The target is Protein C10 from Endopterygota, possibly a single domain of it: MASVPGFTLETAKAILTDVLTALNTPENLQKLAEAKENSGNEMLKMMQFVFPLVTQIQMDIIKNYGFPEGREGTVQFAQLIRALEREDSEIAQLHNQVRSYFLPPVTINSSTEASL

The starting binder is a nanobody, numbered sequentially along its chain: EVQLLESGGGEVQPGGSLRLSCAASGFTFSLSPMSWYRQAPGKQREWVSEILVAGVANYAESVKGRFTISRDNAKNTLYLQMSSLRAEDTAVYYCAKRDLSGPGSQTIHWGQGTLVTVKP

Predicted starting complex, target first:
């Protein structure tokens, strides 16, 4: 069993909870709503306009937990969450909630092959 | 069950200071974001401040620079340090725990509130 020192399932849940909380501030909900409207609900435009906002908010949160800033930290976090959600349903549910801000609901299975 | 007990309210002169406390139990406090809300007489309850697990604090524009939210995880206690108080800060202040279930979807657990009165 390999784990990042000081990083636990509870810490992963805390990070995802902080991300969701930040996404739900009035300022961020308004930014996300404007980006979604500008995308016309097209998947490619949502990935162009909405996903970067969600990613930036996530990056701002995870740096407070010791992840490297920027792309490196984002990749490390995504890899960790992808591994943990296979083993813990609460992590998977929290991660699905984050993805609901930029992806439509998945109707077939809930597996998350793509990080974020 | 989630329990939240606020204290520290009272009467204060404009420009004065108060520190509110909220004793929390029934959940893992150190792993939960926590919030303060307030409700002035005749008005809707409004969000005031929030502190994340990581310690990042967010504030409503009307209180930025005057209020400081903090937490003591060893004591399971949330704080709101209020300074430069104004008459419009008169309200019942509520400690809150938000359980989020999706975009715009939440359950909020409230304390009973503590009254802050800023006398003119």
């Amino acid at each position: 069993m390999a784990s990042v020192p000081g990083f636990t399932l509870e810490t992963a849940k805390a990070i995802l909870t902080d991300v969701l909380t930040a996404l739900n501030t009035p300022e961020n909900l308004q930014k996300l709503a404007e980006a979604k409207e500008n995308s016309g609900n097209e998947m490619l435009k949502m990935m162009q306009f909405v996903f970067p906002l969600v990613t930036q908010i996530q990056m701002d949160i995870i740096k407070n937990y010791g992840f490297p800033e920027g792309r490196e930290g984002t990749v490390q976090f995504a890899q960790l969450i992808r591994a943990l959600e296979r083993e813990d349903s609460e992590i998977a549910q929290l991660h699905n909630q984050v993805r609901s801000y930029f992806l439509p609901p998945v109707t077939i299975n809930s597996s998350t092959e793509a990080s974020l | 069950e989630v329990q939240l007990l606020e204290s520290g309210g009272g009467e204060v002169q404009p420009g004065g200071s108060l520190r509110l406390s909220c004793a929390a139990s029934g959940f893992t406090f150190s792993l939960s974001p926590m919030s303060w809300y307030r409700q002035a007489p005749g008005k809707q309850r409004e969000w005031v401040s929030e502190i994340l697990v990581a310690g990042v604090a967010n504030y409503a524009e009307s209180v930025k620079g005057r209020f400081t939210i903090s937490r003591d995880n060893a004591k399971n206690t949330l704080y709101l340090q209020m300074s430069s108080l104004r008459a419009e800060d008169t309200a019942v202040y509520y400690c809150a725990k938000r359980d989020l279930s999706g975009p715009g979807s939440q359950t909020i657990h409230w304390g009973q509130g503590t009254l802050v009165t800023v006398k003119p």

All structures here are computer models, and the effects on binding are predicted by evaluating their interfaces, not measured.

## Mutant 1: position 33

The CDR1 mutation p.Pro33Ala is predicted to be deleterious relative to the starting design, which serves as the reference until a mutant improves on it. The proline ring rests against target Thr17 and Thr21, whereas alanine reaches only Thr21. A lone methyl group appears too small to cover both threonines, which lie one helical turn apart.

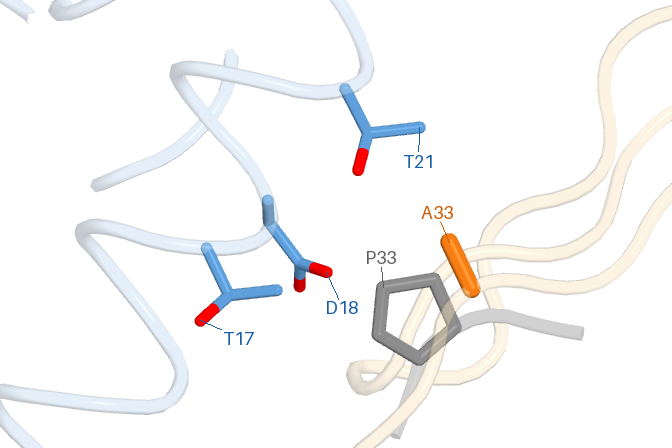
The site of p.Pro33Ala, with the old side chain in gray, the new one in orange, and target Thr17, Asp18 and Thr21 in blue. Here and below, any dashes link polar atoms that lie close in one sampled model; the text counts only contacts that most of the models share.

## Mutant 2: position 98

In CDR3, p.Arg98Ser is predicted to be essentially neutral. Arginine only grazes target Thr21 and Asn24, and serine makes no lasting contact, so the long, charged side chain seems to contribute little. The reference keeps Arg98.

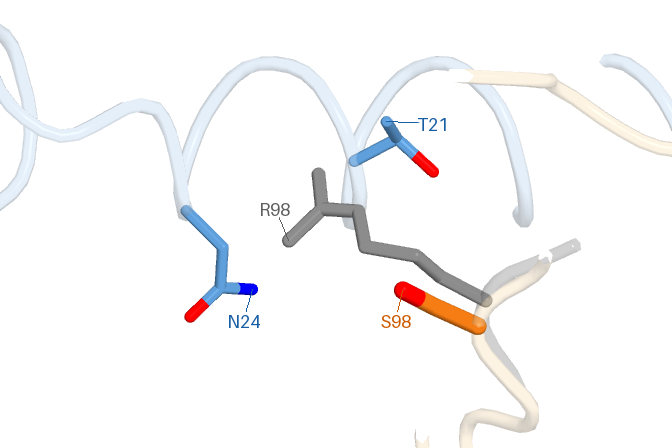
The p.Arg98Ser mutation beside target Thr21 and Asn24.

## Mutant 3: positions 56 and 103

Combining p.Val56His in CDR2 with p.Pro103Met in CDR3 is predicted to be strongly deleterious. In the reference, Val56 brushes target Asn64 and Pro103 lies against target Tyr101. The mutant cannot be placed reliably on the target. Losing proline may loosen CDR3, or histidine may fit poorly, but the two effects cannot be separated.

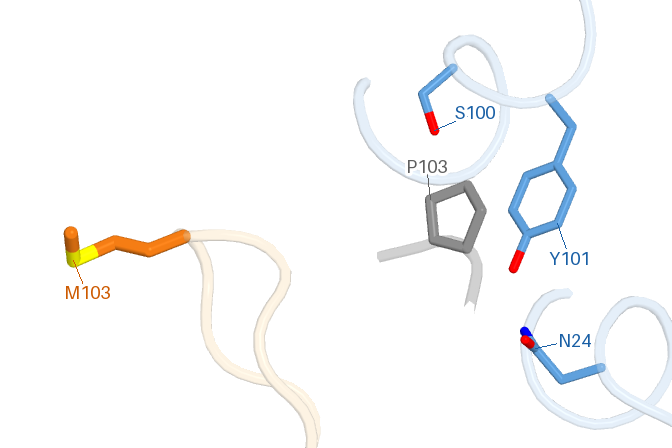
The p.Pro103Met mutation laid onto the reference pose, with target Asn24, Ser100 and Tyr101.

## Mutant 4: position 52

A strongly deleterious effect is predicted for p.Leu52Tyr in CDR2. Leucine sits against target Asp18 and Thr21, and with tyrosine no dependable binding arrangement emerges. The long, rigid phenol side chain may exceed the room available beside this helix.

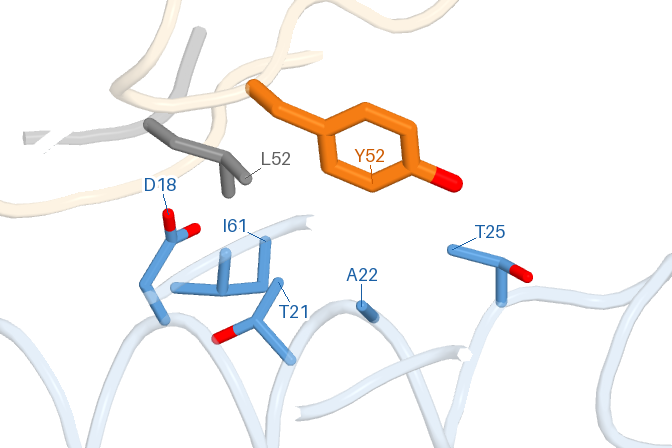
The p.Leu52Tyr mutation with target Asp18, Thr21, Ala22, Thr25 and Ile61.

## Mutant 5: position 102

The CDR3 mutation p.Gly102Glu is predicted to be severely deleterious. Gly102 skims target Asn24, Gln97 and Tyr101, while the mutant's position on the target is uncertain. Glycine fits tight spaces and permits unusual backbone angles, and a larger, charged residue could disturb either feature.

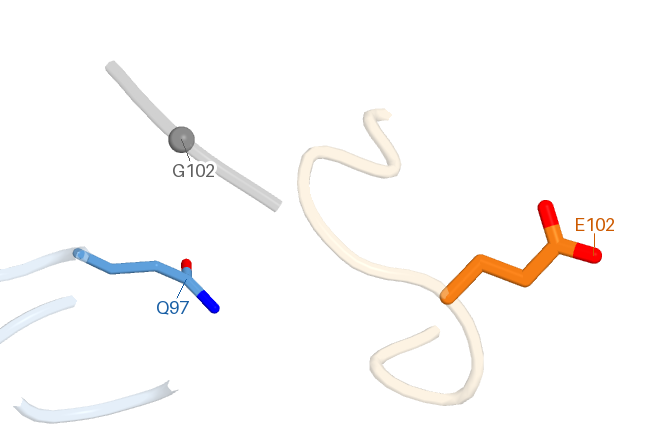
The p.Gly102Glu mutation superimposed on the reference pose, near target Gln97.

## Mutant 6: position 100

Also in CDR3, p.Leu100Phe is predicted to be strongly beneficial. Leucine contacts target Leu20, Thr21 and Asn24. Phenylalanine keeps the first two, exchanges Asn24 for Thr17, and forms backbone hydrogen bonds with target Gln93 and Gln97. Elsewhere in the binder, framework Trp47 now meets target Thr25, and Leu52 reaches target Ile61.

The broad aromatic ring plausibly suits the nonpolar patch formed by the target's leucine and threonine methyl groups. The gains at other positions suggest that the whole nanobody also settles more closely. This mutant becomes the reference.

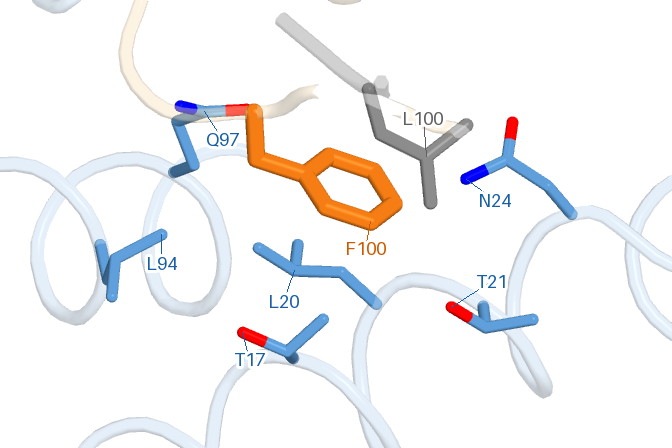
The p.Leu100Phe mutation among target Thr17, Leu20, Thr21, Asn24, Leu94 and Gln97.

## Mutant 7: positions 31 and 105

Together, p.Leu31Asn in CDR1 and p.Ser105Tyr in CDR3 are predicted to be beneficial. Leu31 leans on target Glu10, which asparagine only brushes. Ser105 has no persistent partner, and tyrosine makes a glancing contact with target Gln97. These marginal contacts do not explain the gain, and neither mutation can be credited alone. Both join Phe100 in the new reference.

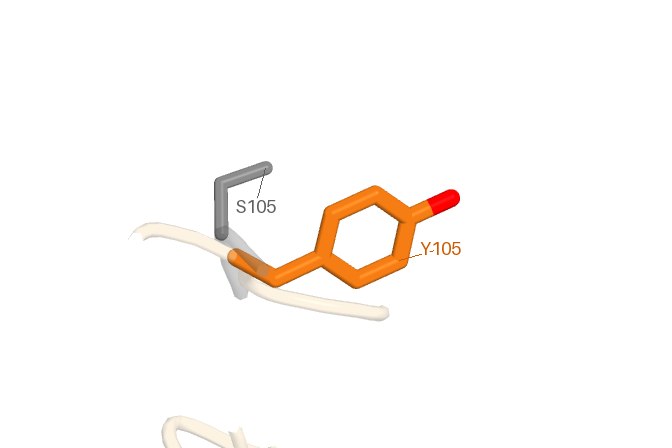
The p.Ser105Tyr mutation, with no target residue near enough to be drawn.

## Mutant 8: position 101

The prediction for p.Ser101His in CDR3 is deleterious. Serine lightly touches target Glu90 and Gln93, and histidine retains only the touch on Gln93. Binder Leu52 also loses target Ile61, suggesting that the bulkier ring alters how the nanobody sits while adding no packing of its own.

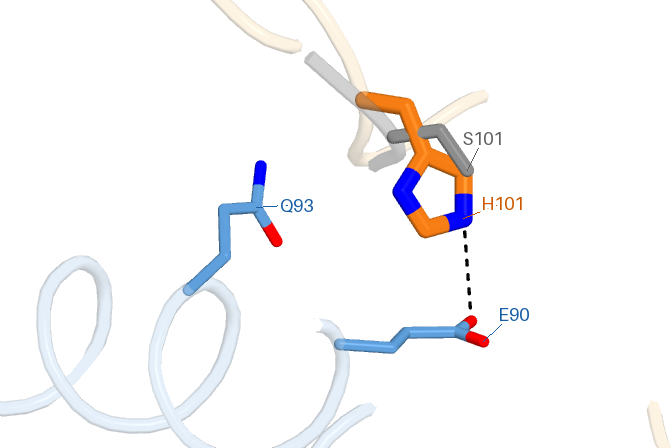
The p.Ser101His mutation near target Glu90 and Gln93.

## Mutant 9: positions 103 and 105

The CDR3 pair p.Pro103Leu and p.Tyr105Thr is predicted to be deleterious. In this background neither proline nor leucine at 103 holds a contact, and threonine grazes target Gln97 as tyrosine does. Binder Glu50 even gains packing against target Thr21. The contacts leave the loss unexplained, although a change in loop shape without proline is possible.

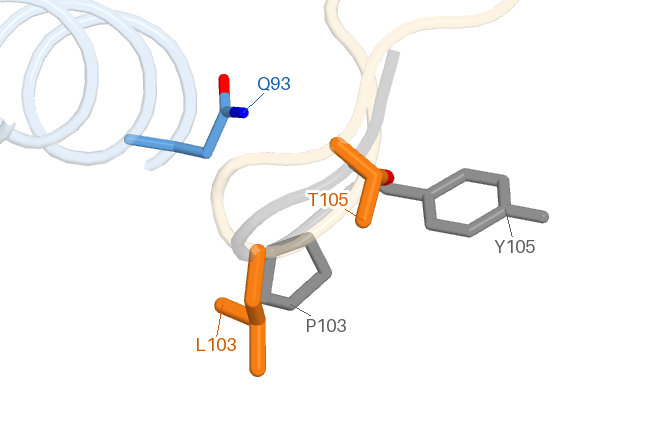
The p.Tyr105Thr and p.Pro103Leu mutations with target Gln93.

## Mutant 10: positions 50 and 105

Pairing p.Glu50Gln in CDR2 with p.Tyr105Leu in CDR3 is predicted to be about neutral. Glutamine keeps glutamate's faint contacts with target Thr21, Ala22 and Thr25, while leucine gives up the touch on target Gln97. Unless the effects cancel, neither the charge at 50 nor the aromatic ring at 105 seems essential. The reference is unchanged.

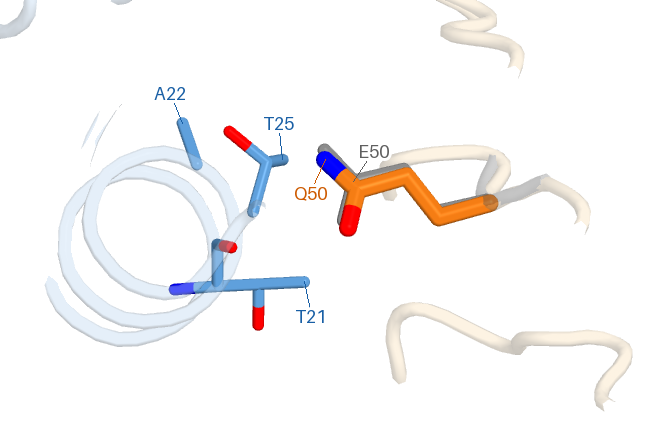
The p.Glu50Gln mutation beside target Thr21, Ala22 and Thr25.

## Mutant 11: position 52

In CDR2, p.Leu52Ile is predicted to be deleterious. Isoleucine still rests on target Asp18 and Thr21 but no longer on Ile61, and binder Trp47 loses its packing against target Thr25. The two side chains are isomers, so shape is the likely cause: leucine branches farther from the backbone, which may put its bulk within reach of Ile61.

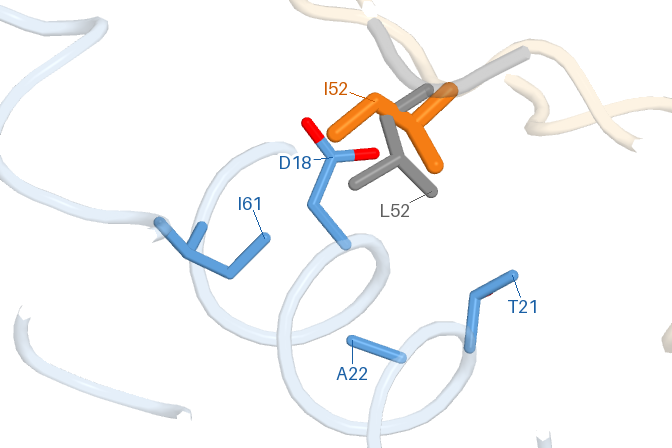
The p.Leu52Ile mutation with target Asp18, Thr21, Ala22 and Ile61.

## Mutant 12: position 52

At the same site, a deleterious effect is predicted for p.Leu52Phe. The ring keeps target Asp18, Thr21 and Ile61 and adds Ala22. However, binder Trp47 no longer packs against target Thr25, nor binder Ala54 against target Asn64. The larger residue seems to make room for itself at the expense of its neighbors, consistent with the tyrosine result.

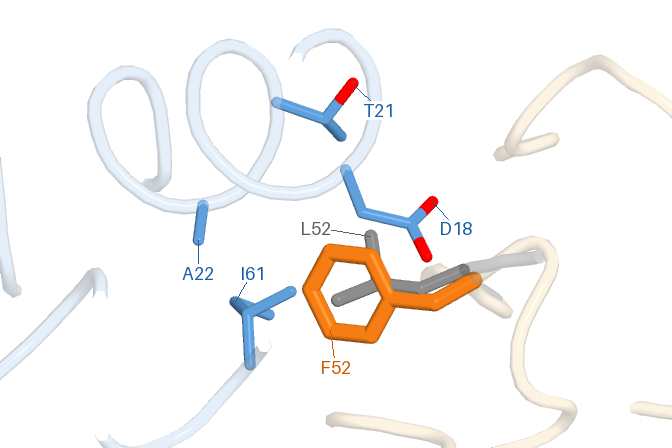
The p.Leu52Phe mutation among target Asp18, Thr21, Ala22 and Ile61.

## Mutant 13: positions 33 and 100

The combination of p.Pro33Ser in CDR1 and the reversion p.Phe100Leu in CDR3 is predicted to be strongly deleterious. Serine contacts target Thr21 and hydrogen-bonds to it, but loses Thr17. Leu100 lies against target Thr17, Leu20 and Leu94, without phenylalanine's contact to Thr21. It has backbone hydrogen bonds to target Gln93 and Gln97, where the current reference has only the latter.

Binder Trp47 and Leu52 lose the contacts with target Thr25 and Ile61 that arrived with Phe100. Extra hydrogen bonds apparently cannot compensate for the altered packing. The earlier single mutations suggest that both positions may contribute.

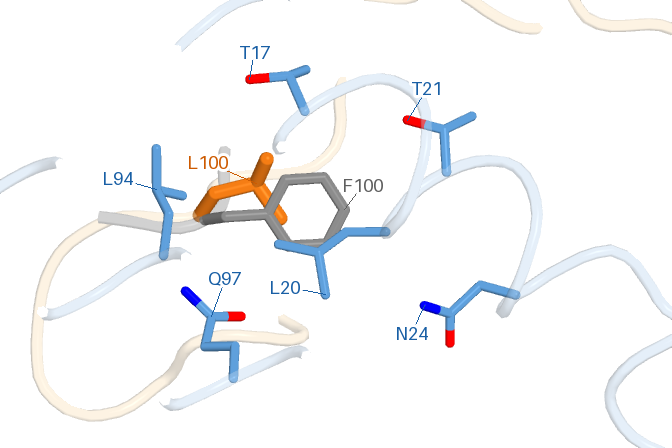
The p.Phe100Leu mutation with target Thr17, Leu20, Thr21, Asn24, Leu94 and Gln97.

## Mutant 14: position 54

The CDR2 mutation p.Ala54Gly is predicted to be highly deleterious. Glycine preserves the backbone hydrogen bonds to target Asp18 and Tyr65, but alanine's packing against target Asn64 and Tyr65 disappears. One methyl group thus seems to matter greatly, probably by filling space and perhaps by restraining the loop.

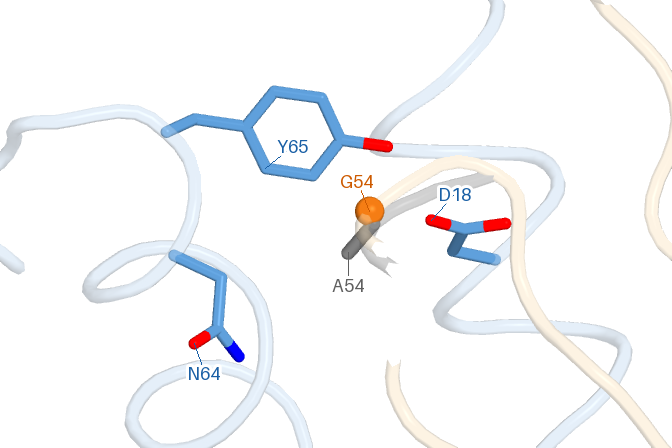
The p.Ala54Gly mutation beside target Asp18, Asn64 and Tyr65.

## Mutant 15: positions 33 and 54

When p.Pro33Ala in CDR1 accompanies p.Ala54Gly in CDR2, the predicted effect is strongly deleterious. Each repeats its earlier loss of packing, on target Thr17 for position 33 and on target Asn64 and Tyr65 for position 54. The nanobody also shifts, and its Leu52 parts from target Ile61. The backbone hydrogen bonds of Gly54 persist but appear insufficient to hold the original orientation.

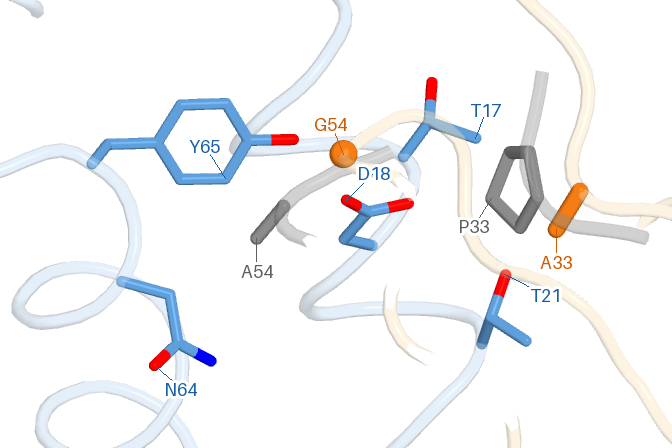
The p.Ala54Gly and p.Pro33Ala mutations with target Thr17, Asp18, Thr21, Asn64 and Tyr65.

## Mutant 16: position 50

For p.Glu50Ile in CDR2, the prediction is deleterious. Isoleucine packs against target Thr21 and Thr25, which glutamate only skims, and binder Gln106 gains a hydrogen bond to target Tyr101. Meanwhile, binder Ala54 loses target Asn64. Given the sensitivity of position 54, that loss may outweigh the gains, though the contacts do not settle the question.

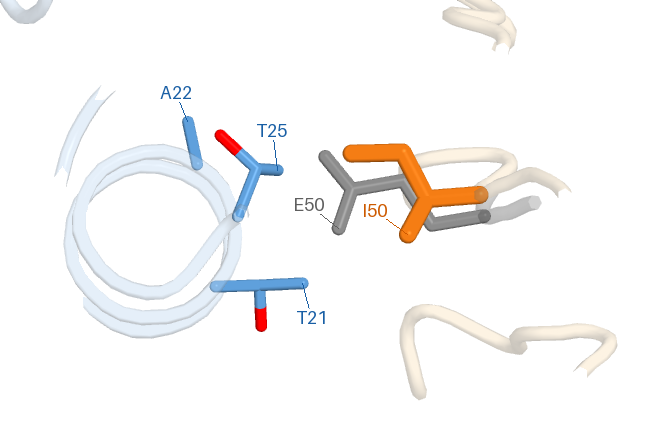
The p.Glu50Ile mutation near target Thr21, Ala22 and Thr25.

## Mutant 17: position 53

Introducing p.Val53Pro into CDR2 is predicted to be severely deleterious. Valine lies against target Ala14 and Asp18 and makes a backbone hydrogen bond to Asp18. The mutant yields no trustworthy model of the complex. Proline lacks the amide hydrogen that could bond to an aspartate and also constrains the backbone, so it may disrupt both bond and loop.

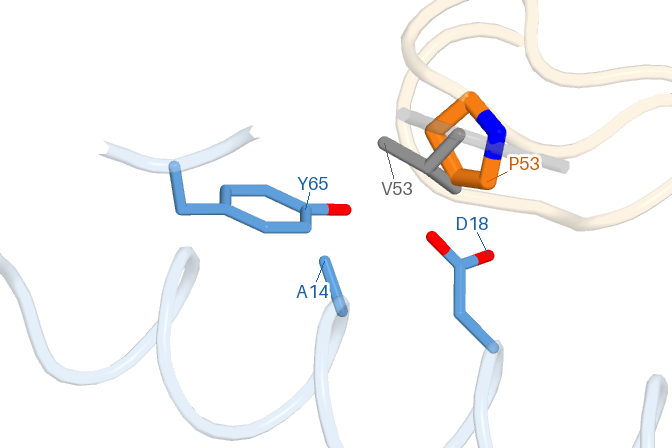
The p.Val53Pro mutation overlaid on the reference pose, with target Ala14, Asp18 and Tyr65.

## Mutant 18: position 101

In CDR3, p.Ser101Arg is predicted to be deleterious. Although arginine could in principle pair with target Glu90, it loses serine's slight contact there and only grazes target Gln93. Together with the histidine result, this suggests that a small residue suits the position.

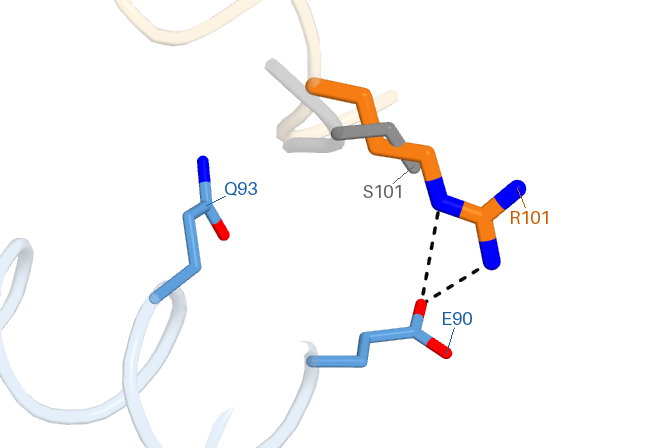
The p.Ser101Arg mutation with target Glu90 and Gln93.

## Mutant 19: position 52

The CDR2 mutation p.Leu52Pro is predicted to be strongly deleterious. Leucine's packing against target Asp18, Thr21 and Ile61 shrinks to a faint touch on Asp18. The nanobody moves, and its Ala54 loses both the contact with target Asn64 and the backbone hydrogen bond to target Tyr65. Proline probably falls short of the surface and distorts the adjoining loop.

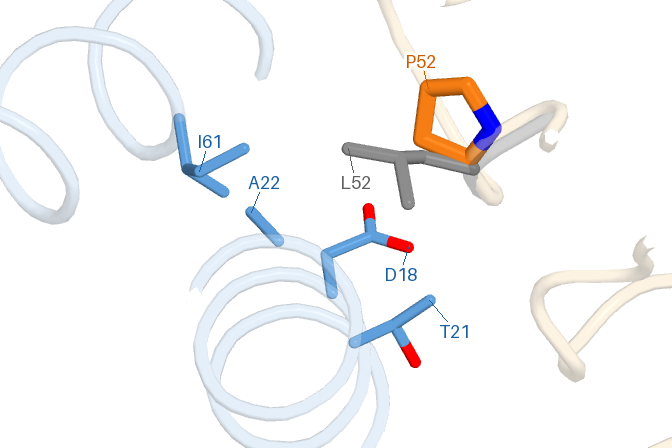
The p.Leu52Pro mutation beside target Asp18, Thr21, Ala22 and Ile61.

## The design and its interface

The best design overall is mutant 7, which carries p.Leu31Asn, p.Leu100Phe and p.Ser105Tyr. It is predicted to bind far better than the starting nanobody, and its interface is modelled with confidence.

Its sequence is: EVQLLESGGGEVQPGGSLRLSCAASGFTFSNSPMSWYRQAPGKQREWVSEILVAGVANYAESVKGRFTISRDNAKNTLYLQMSSLRAEDTAVYYCAKRDFSGPGYQTIHWGQGTLVTVKP

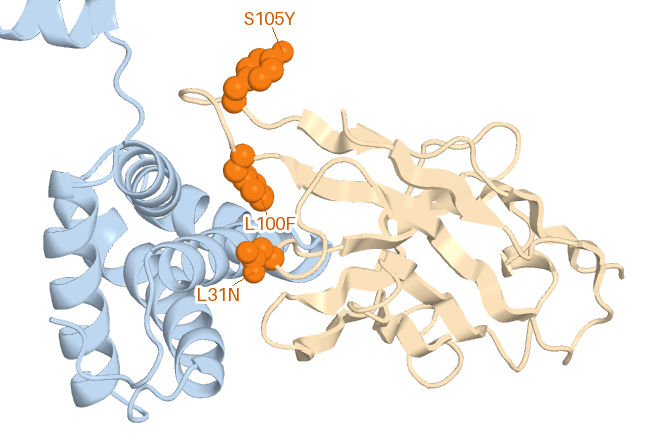
The whole final complex, with the target in pale blue, the binder in pale orange, and side chains that differ from the start as orange spheres.

The predictions favor a binder that fits closely around target Thr17, Asp18, Leu20 and Thr21. In CDR3, they prefer aromatic Phe100 to leucine, with a backbone hydrogen bond to target Gln97. In CDR1, they prefer the ring of Pro33, which spans both threonines. Framework Trp47 extends the contact to target Thr25 and Pro26, though no mutant tests it.

In CDR2, they favor leucine at 52 to reach target Ile61, a residue such as valine at 53 whose backbone can bond to target Asp18, and the methyl group of Ala54 against target Asn64 and Tyr65. Binder position 98 appears more tolerant, and 105 may be too.

The predictions argue against trimming Pro33 or Ala54, placing proline at 52 or 53, using isoleucine at 50 or 52, putting an aromatic ring at 52, and introducing bulky or charged residues at 101 and 102. They favor keeping the packing of the whole interface intact over gaining a contact at any one position.